Designing an antibody against an ArsR family regulator

The site on this target, an ArsR family transcriptional regulator from Limisphaerales, poses a problem of mixed chemistry. Acidic, basic and greasy side chains lie close together across helices, strands and loops. A binder must cover the greasy ones while finding partners for any polar groups it shields from water.

Target sequence, possibly one domain of the protein: MHLEPHLLSCLDRLHPHLAREEVLTLEVNAWLSRPVTLTEVRRLLHRFEQQGWVVGVRAQAGHTLWKITSAGRAVLAEWELGL

Starting antibody Fv: VH: EVKLEESGGGLVQPGGSMKLSCAASGFEFENYQMDWVRQSPEKGLEWVAEIKSEKANLAIHYAESVKGRFTVSRDDSKSSVYLQMNSLRAEDTGIYYCSGDDFNYWGQGTLVTVSA VL: QVVLTQSPGIMSASPGEKVTITCSASSSIAYVYWFQQKPGTSPKLWIYSTSNLQSGVPARFRGSGSGTSYSLTISRMEAEDAATYYCQQVSPRSVTFGGGTKLEIK

Predicted starting complex, target first:
Amino acid sequence: MHLEPHLLSCLDRLHPHLAREEVLTLEVNAWLSRPVTLTEVRRLLHRFEQQGWVVGVRAQAGHTLWKITSAGRAVLAEWELGL
Amino acid sequence: EVKLEESGGGLVQPGGSMKLSCAASGFEFENYQMDWVRQSPEKGLEWVAEIKSEKANLAIHYAESVKGRFTVSRDDSKSSVYLQMNSLRAEDTGIYYCSGDDFNYWGQGTLVTVSA
Amino acid sequence: QVVLTQSPGIMSASPGEKVTITCSASSSIAYVYWFQQKPGTSPKLWIYSTSNLQSGVPARFRGSGSGTSYSLTISRMEAEDAATYYCQQVSPRSVTFGGGTKLEIK
Repeated sequence: MHLEPHLLSCLDRLHPHLAREEVLTLEVNAWLSRPVTLTEVRRLLHRFEQQGWVVGVRAQAGHTLWKITSAGRAVLAEWELGL
Repeated sequence: EVKLEESGGGLVQPGGSMKLSCAASGFEFENYQMDWVRQSPEKGLEWVAEIKSEKANLAIHYAESVKGRFTVSRDDSKSSVYLQMNSLRAEDTGIYYCSGDDFNYWGQGTLVTVSA
Repeated sequence: QVVLTQSPGIMSASPGEKVTITCSASSSIAYVYWFQQKPGTSPKLWIYSTSNLQSGVPARFRGSGSGTSYSLTISRMEAEDAATYYCQQVSPRSVTFGGGTKLEIK
């Protein structure tokens, strides 16, 4: 089970719409046989941010909204094509 | 409202140096990668450099044509990105734009002319 | 590194004419981005992720393609569409623009 491609793919499908961590957790869990926690999704999003694949923006209410970058889409494409 | 404003361009002799600045406002600058793109009549648009956010470890990449001569940097406290250009050549002549948010935001550019 | 080759370099079209501008990649890529630029102005993101029109872009524009072959199509040329169009590809460590296509009104 590969959470990384699934999470990045969720962001790709939602682009250009910014997404909440809770929404992303629900989206990835909708088709995972073993659900992941919000904490696991948040940790992975920050790892993607460290690579420049996603951008996190703090909303006025204090939660973080996320979107994929073109670099993240390039990486997702490489994974999907086996490159 | 997002604004990017480049400055520091001008006339410089081959082999000379110049530093460009880009001041940003209207968005959370510290969260975004910034890019420099230049434009000339001969080559059109040419990507020059990127600098990622501090959260992306300030990772930097350059076009091969400028690697070793140009240095990109940022100062998040001033919402600014910079391009230090050394050993300038005639082919570096062009309009230099800064850009953000996956090339969604562009400044109006600053002209750099490298001529004897 | 991926090289993008645009064709044609310059073209003219009469009002109402269908226009197609091509962008060929030296190796397979997932997405192409298109920028429109008019003289004296900065480039504008026009089409993102191959086929999605940026907000405010007229519906007569269409982006399409996959692999190494991509295109921007204008179903009916209008005078305001005269501009230079650039395709772009982003990789994890570099960005490449095509050489541009200057589209003129006849």

Numbering is sequential along each chain and follows no antibody scheme. All structures and binding outcomes here are computed predictions, and none has been measured. In each round a script mutates the best design so far, called the reference.

1. Problem: Heavy-chain Lys55, in CDR-H2, packs against target Glu49. Is Lys55Asn predicted to weaken or strengthen association with the target? Solution: Weaken it. The variant has no reliable pose, so its contacts are unknown. Losing a long, positive side chain beside an acid may be costly in this setting. The starting design remains the reference.

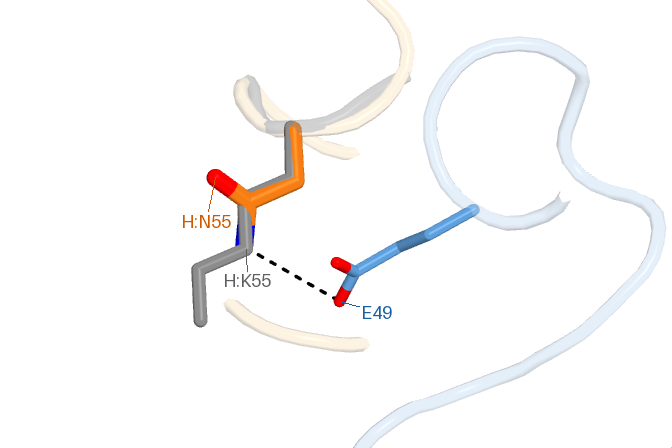
Heavy-chain Lys55Asn is shown with target Glu49, with the old side chain gray, the new one orange and target residues blue. In every panel, a dashed line is a polar contact in that particular model; a bond that most other predictions lack is treated as absent in the text.

2. Problem: Heavy-chain Asn31, in CDR-H1, grazes target Val55, Gly56 and Val57, while light-chain Ser49, in CDR-L2, hydrogen-bonds to target Arg73. Is predicted binding lost with Asn31His plus Ser49Gln? Solution: Yes, it declines sharply, and the placement becomes uncertain. Glutamine may be too long to reproduce serine's bond, but either mutation could be responsible. Neither is kept.

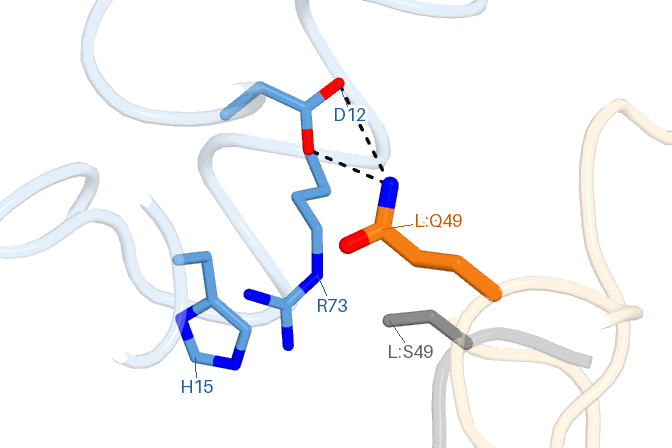
Light-chain Ser49Gln is shown with target Asp12, His15 and Arg73.

3. Problem: Light-chain Tyr48, a framework residue, rests against target His15 and Pro16. In predicted binding, is Tyr48Met an improvement or a regression over the reference? Solution: A large regression, with no dependable pose. This design may rely on a flat aromatic ring to cover the two rings of the target loop. Tyrosine stays.

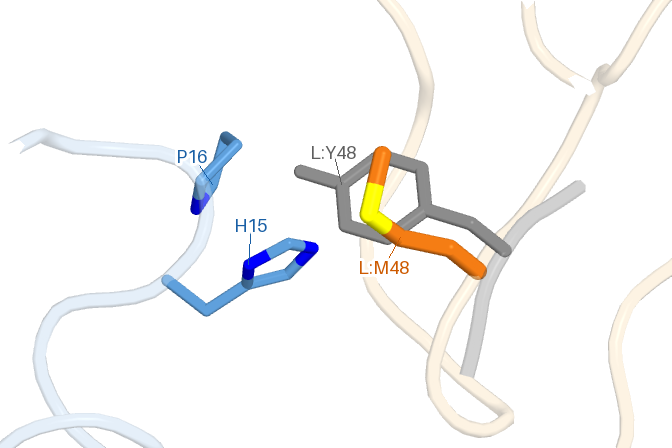
Light-chain Tyr48Met is shown with target His15 and Pro16.

4. Problem: Light-chain Tyr48, still against target His15 and Pro16, now becomes leucine. Does Tyr48Leu weaken or strengthen the modelled association? Solution: It weakens it, though less than methionine does, and is discarded. The pose is again unresolved. Both replacements are hydrophobic, which suggests that greasiness alone cannot replace tyrosine in the starting design.

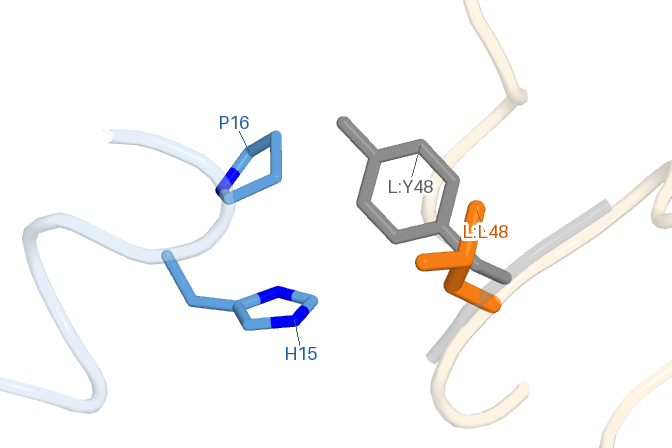
Light-chain Tyr48Leu is shown with target His15 and Pro16.

5. Problem: Heavy-chain Asp102, in CDR-H3, packs against target Thr69 and Ser70 and hydrogen-bonds to the backbone and side chain of Ser70. Is binding expected to be lost with Asp102Asn? Solution: Yes, it falls steeply, and no trustworthy pose emerges. Asparagine keeps the size but removes the charge. Ser70 begins a helix, where exposed backbone NH groups welcome a carboxylate, so the charge probably matters. Aspartate stays.

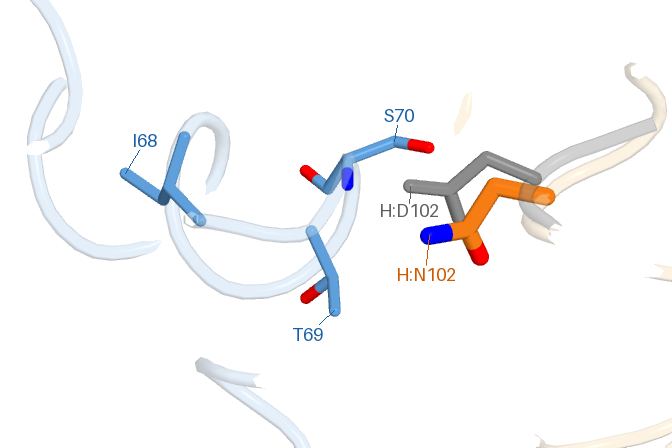
Heavy-chain Asp102Asn, overlaid on the earlier design's pose, is shown with target Ile68, Thr69 and Ser70.

6. Problem: Heavy-chain Lys55 lies against target Glu49. For computed binding, is Lys55Leu an improvement or a regression? Solution: A large regression, and it is dropped. The variant cannot be placed with confidence, but leucine plausibly crowds the glutamate without offering it a polar partner.

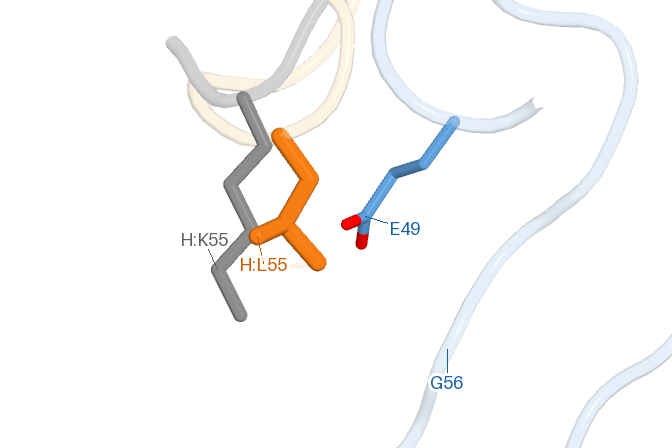
Heavy-chain Lys55Leu, overlaid on the earlier design's pose, is shown with target Glu49 and Gly56.

7. Problem: Light-chain Tyr33, in CDR-L1, only brushes target Ser70 and Arg73. Is Tyr33Phe predicted to weaken or strengthen the association? Solution: Weaken it, leaving the pose in doubt. Only the hydroxyl is removed, so that group may be useful near these polar residues despite the light contact. Tyrosine stays.

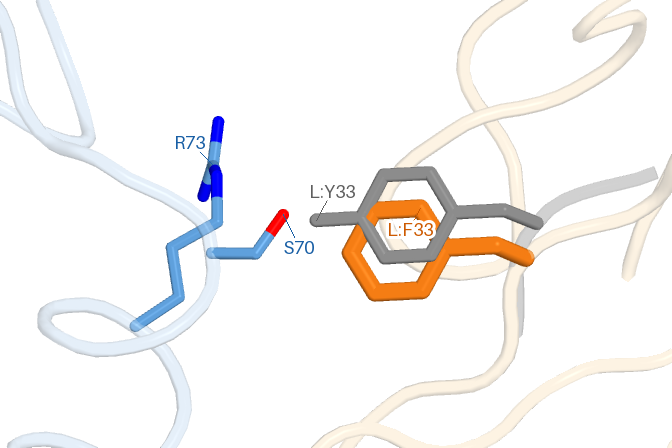
Light-chain Tyr33Phe is shown with target Ser70 and Arg73.

8. Problem: Heavy-chain Ala56, in CDR-H2, packs against target Gln50, and heavy-chain Asp102 holds target Thr69 and Ser70. Is modelled binding lost with Ala56Leu plus Asp102Glu? Solution: Yes, it declines greatly, with no credible pose. Both side chains grow, and either might overfill a close fit. The pair is set aside.

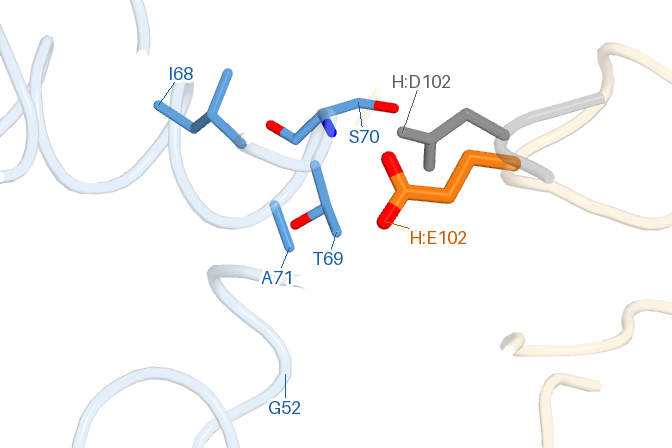
Heavy-chain Asp102Glu, overlaid on the earlier design's pose, is shown with target Ile68, Thr69, Ser70 and Ala71.

9. Problem: Heavy-chain Asn31 skims target Val55, Gly56 and Val57, while light-chain Asn52, in CDR-L2, has no lasting target contact. In predicted binding, is Asn31Phe plus Asn52Lys an improvement or a regression? Solution: An improvement, and the pair enters the reference. Phe31 packs against target Val57 and Arg58, and Lys52 just reaches target Asp12. Heavy-chain Glu28 and Tyr32 also gain contact with Val57, although heavy-chain Lys55 now sits near the like charge of Arg58. Covering the greasy strand is a plausible benefit, but neither mutation can be credited alone.

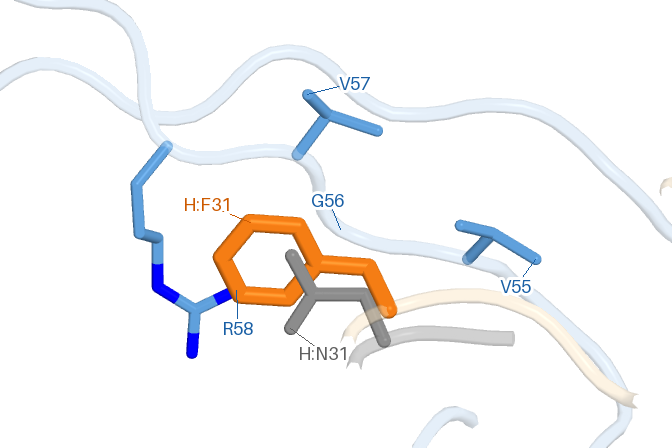
Heavy-chain Asn31Phe is shown with target Val55, Gly56, Val57 and Arg58.

10. Problem: In the new reference, heavy-chain Lys55 touches target Glu49 and lies close to target Arg58. Does Lys55Asn weaken or strengthen the computed association here? Solution: It strengthens it and is carried forward. Asn55 packs against Glu49 and hydrogen-bonds to it. A neutral amide probably satisfies the acid while avoiding repulsion from Arg58. That close approach of charges appears only after round 9, which may explain the reversal from round 1.

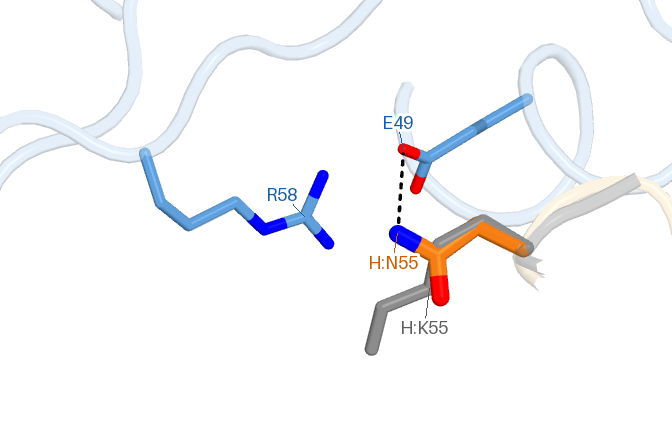
Heavy-chain Lys55Asn is shown with target Glu49 and Arg58.

11. Problem: Light-chain Tyr48 now packs against target His15 but not Pro16. Is predicted binding lost with Tyr48Met? Solution: No, it is roughly preserved. Met48 also packs against His15. The ring may matter less than in round 3 because there is less to cover, or because the interface is better supported elsewhere. With no clear gain, tyrosine stays.

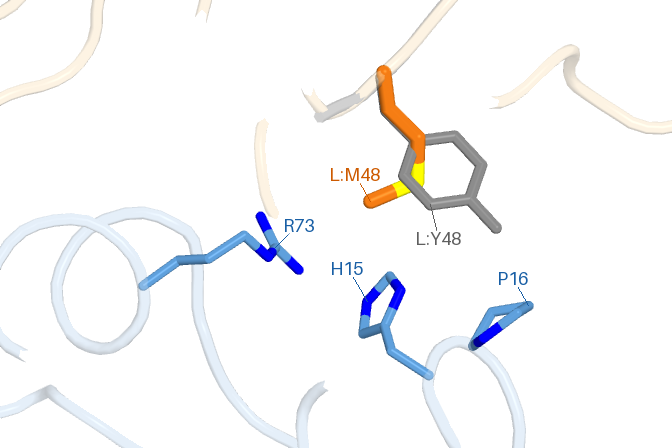
Light-chain Tyr48Met is shown with target His15, Pro16 and Arg73.

12. Problem: Heavy-chain Ala56 lightly touches target Glu49, Gln50 and Gly52, and light-chain Tyr31, in CDR-L1, lies against target Arg73. In modelled binding, is Ala56Leu plus Tyr31Met an improvement or a regression? Solution: A large regression, so neither is kept. Leu56 packs against Gln50, Met31 against Arg73, and light-chain Lys52 gains a salt bridge to target Asp12. However, heavy-chain Asn55 loses its packing on Glu49, and light-chain Pro92 loses target Ala74. Either mutation may shift the binder at a cost that the new salt bridge cannot repay.

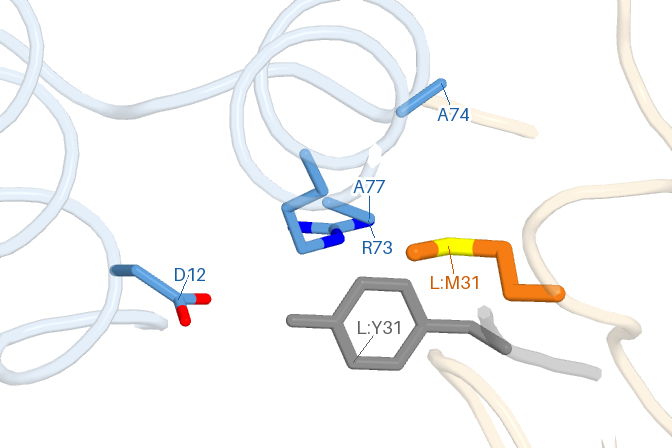
Light-chain Tyr31Met is shown with target Asp12, Arg73, Ala74 and Ala77.

13. Problem: Light-chain Val90, in CDR-L3, rests on target Ser70. Is Val90Asp expected to weaken or strengthen the association? Solution: Weaken it greatly, with no settled pose. Aspartate would probably bury a charge near heavy-chain Asp102, which already engages that serine. Valine stays.

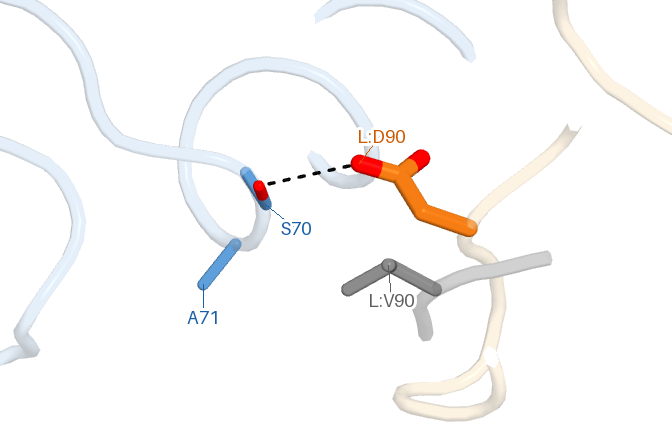
Light-chain Val90Asp is shown with target Ser70 and Ala71.

14. Problem: Light-chain Pro92, in CDR-L3, packs against target Ala74 and Val75. Is computed binding lost with Pro92Gly? Solution: Yes, it declines. Gly92 makes no stable contact. Heavy-chain Phe31 gains target Gly56, and light-chain Tyr31 gains Ala74 and a hydrogen bond to the target Ser70 backbone. These apparently cannot offset uncovering a hydrophobic patch and loosening the loop, so proline stays.

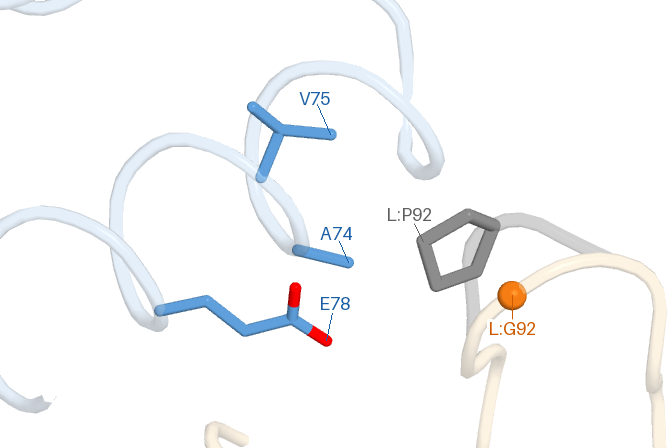
Light-chain Pro92Gly is shown with target Ala74, Val75 and Glu78.

15. Problem: Heavy-chain Asp102 still packs against target Thr69 and Ser70 and hydrogen-bonds to the latter. In predicted binding, is Asp102Thr an improvement or a regression? Solution: A large regression, with no reliable placement, and it is discarded. Like asparagine, threonine is polar but neutral, which supports the inference that this spot needs a carboxylate.

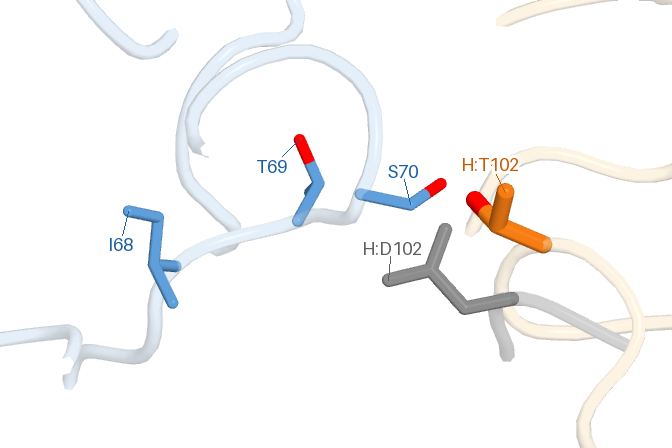
Heavy-chain Asp102Thr, overlaid on the earlier design's pose, is shown with target Ile68, Thr69 and Ser70.

16. Problem: Light-chain Arg93, in CDR-L3, has no persistent target contact. Does Arg93Asn weaken or strengthen the modelled association? Solution: It strengthens it and joins the reference. Asn93 makes no persistent contact either, so contacts do not explain the gain. An indirect effect on loop shape or overall charge is possible.

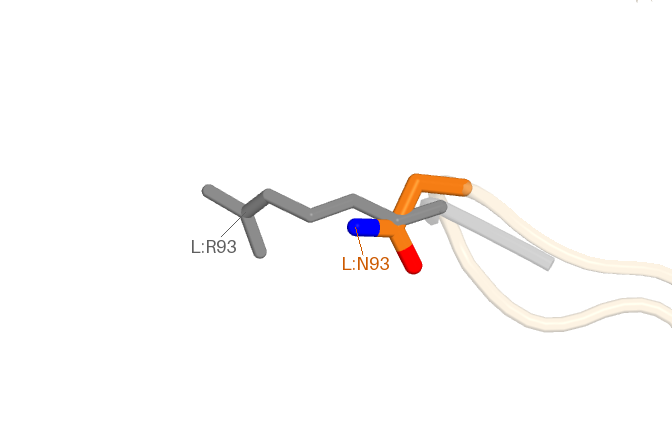
Light-chain Arg93Asn is shown, with no target residue near enough to draw.

17. Problem: Heavy-chain Asn55 packs against and hydrogen-bonds to target Glu49, while heavy-chain Asp102 holds target Thr69 and Ser70. Is predicted binding lost with Asn55Thr plus Asp102Glu? Solution: Yes, it drops sharply, and the reference stands. Both new residues keep the same kinds of contact with the same partners, so contacts do not account for the loss. Glutamate's extra length may strain the fit, but it is never tested alone.

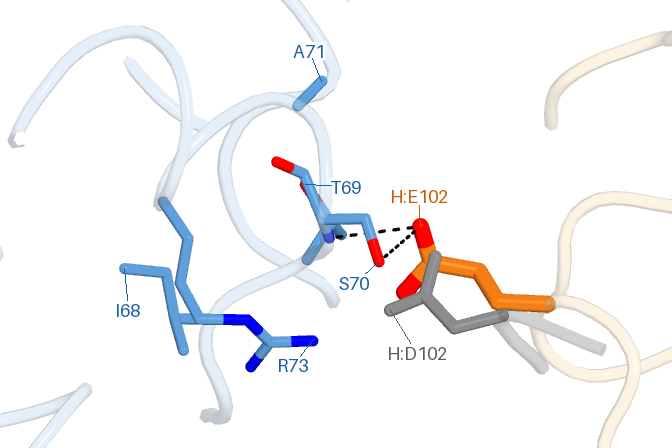
Heavy-chain Asp102Glu is shown with target Thr69, Ser70, Ala71 and Arg73.

The best design overall comes from round 16 and carries heavy-chain Asn31Phe and Lys55Asn with light-chain Asn52Lys and Arg93Asn. Its predicted binding is far better than that of the starting design, and its interface is modelled with confidence.

Final sequence: VH: EVKLEESGGGLVQPGGSMKLSCAASGFEFEFYQMDWVRQSPEKGLEWVAEIKSENANLAIHYAESVKGRFTVSRDDSKSSVYLQMNSLRAEDTGIYYCSGDDFNYWGQGTLVTVSA VL: QVVLTQSPGIMSASPGEKVTITCSASSSIAYVYWFQQKPGTSPKLWIYSTSKLQSGVPARFRGSGSGTSYSLTISRMEAEDAATYYCQQVSPNSVTFGGGTKLEIK

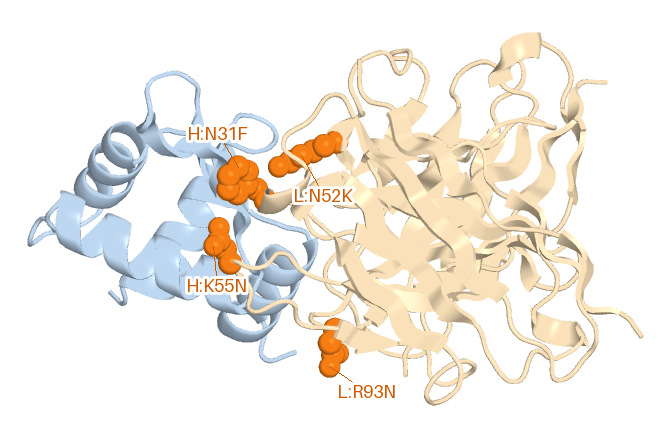
The final complex is shown with the target pale blue, the binder pale orange and the side chains that differ from the start as orange spheres.

The predictions favor aspartate at heavy-chain 102, bonded to target Ser70, alongside the untested salt bridge from heavy-chain Asp101 to target Lys67. They favor aromatic cover for the target strand from Val55 to Arg58, supplied by heavy-chain Phe31 and Tyr32 with Glu28 beside them, although Phe31 is never tested alone. With that arrangement in place, neutral asparagine at heavy-chain 55 suits target Glu49.

On the light chain, the predictions favor nonpolar Val90 against target Ser70 and rigid Pro92 against target Ala74 and Val75. Tyr31 packs against target Arg73, and Tyr33 hydrogen-bonds to it in the final model. Tyrosine is the safest choice at light-chain 48, against target His15, though methionine serves in an improved design.

The predictions disfavor neutral replacements for heavy-chain Asp102, leucine at heavy-chain 55, an acid at light-chain 90, glycine at light-chain 92 and loss of the light-chain Tyr33 hydroxyl. Leucine at heavy-chain 56 and glutamate at heavy-chain 102 also warrant caution, though both appear only in paired mutations.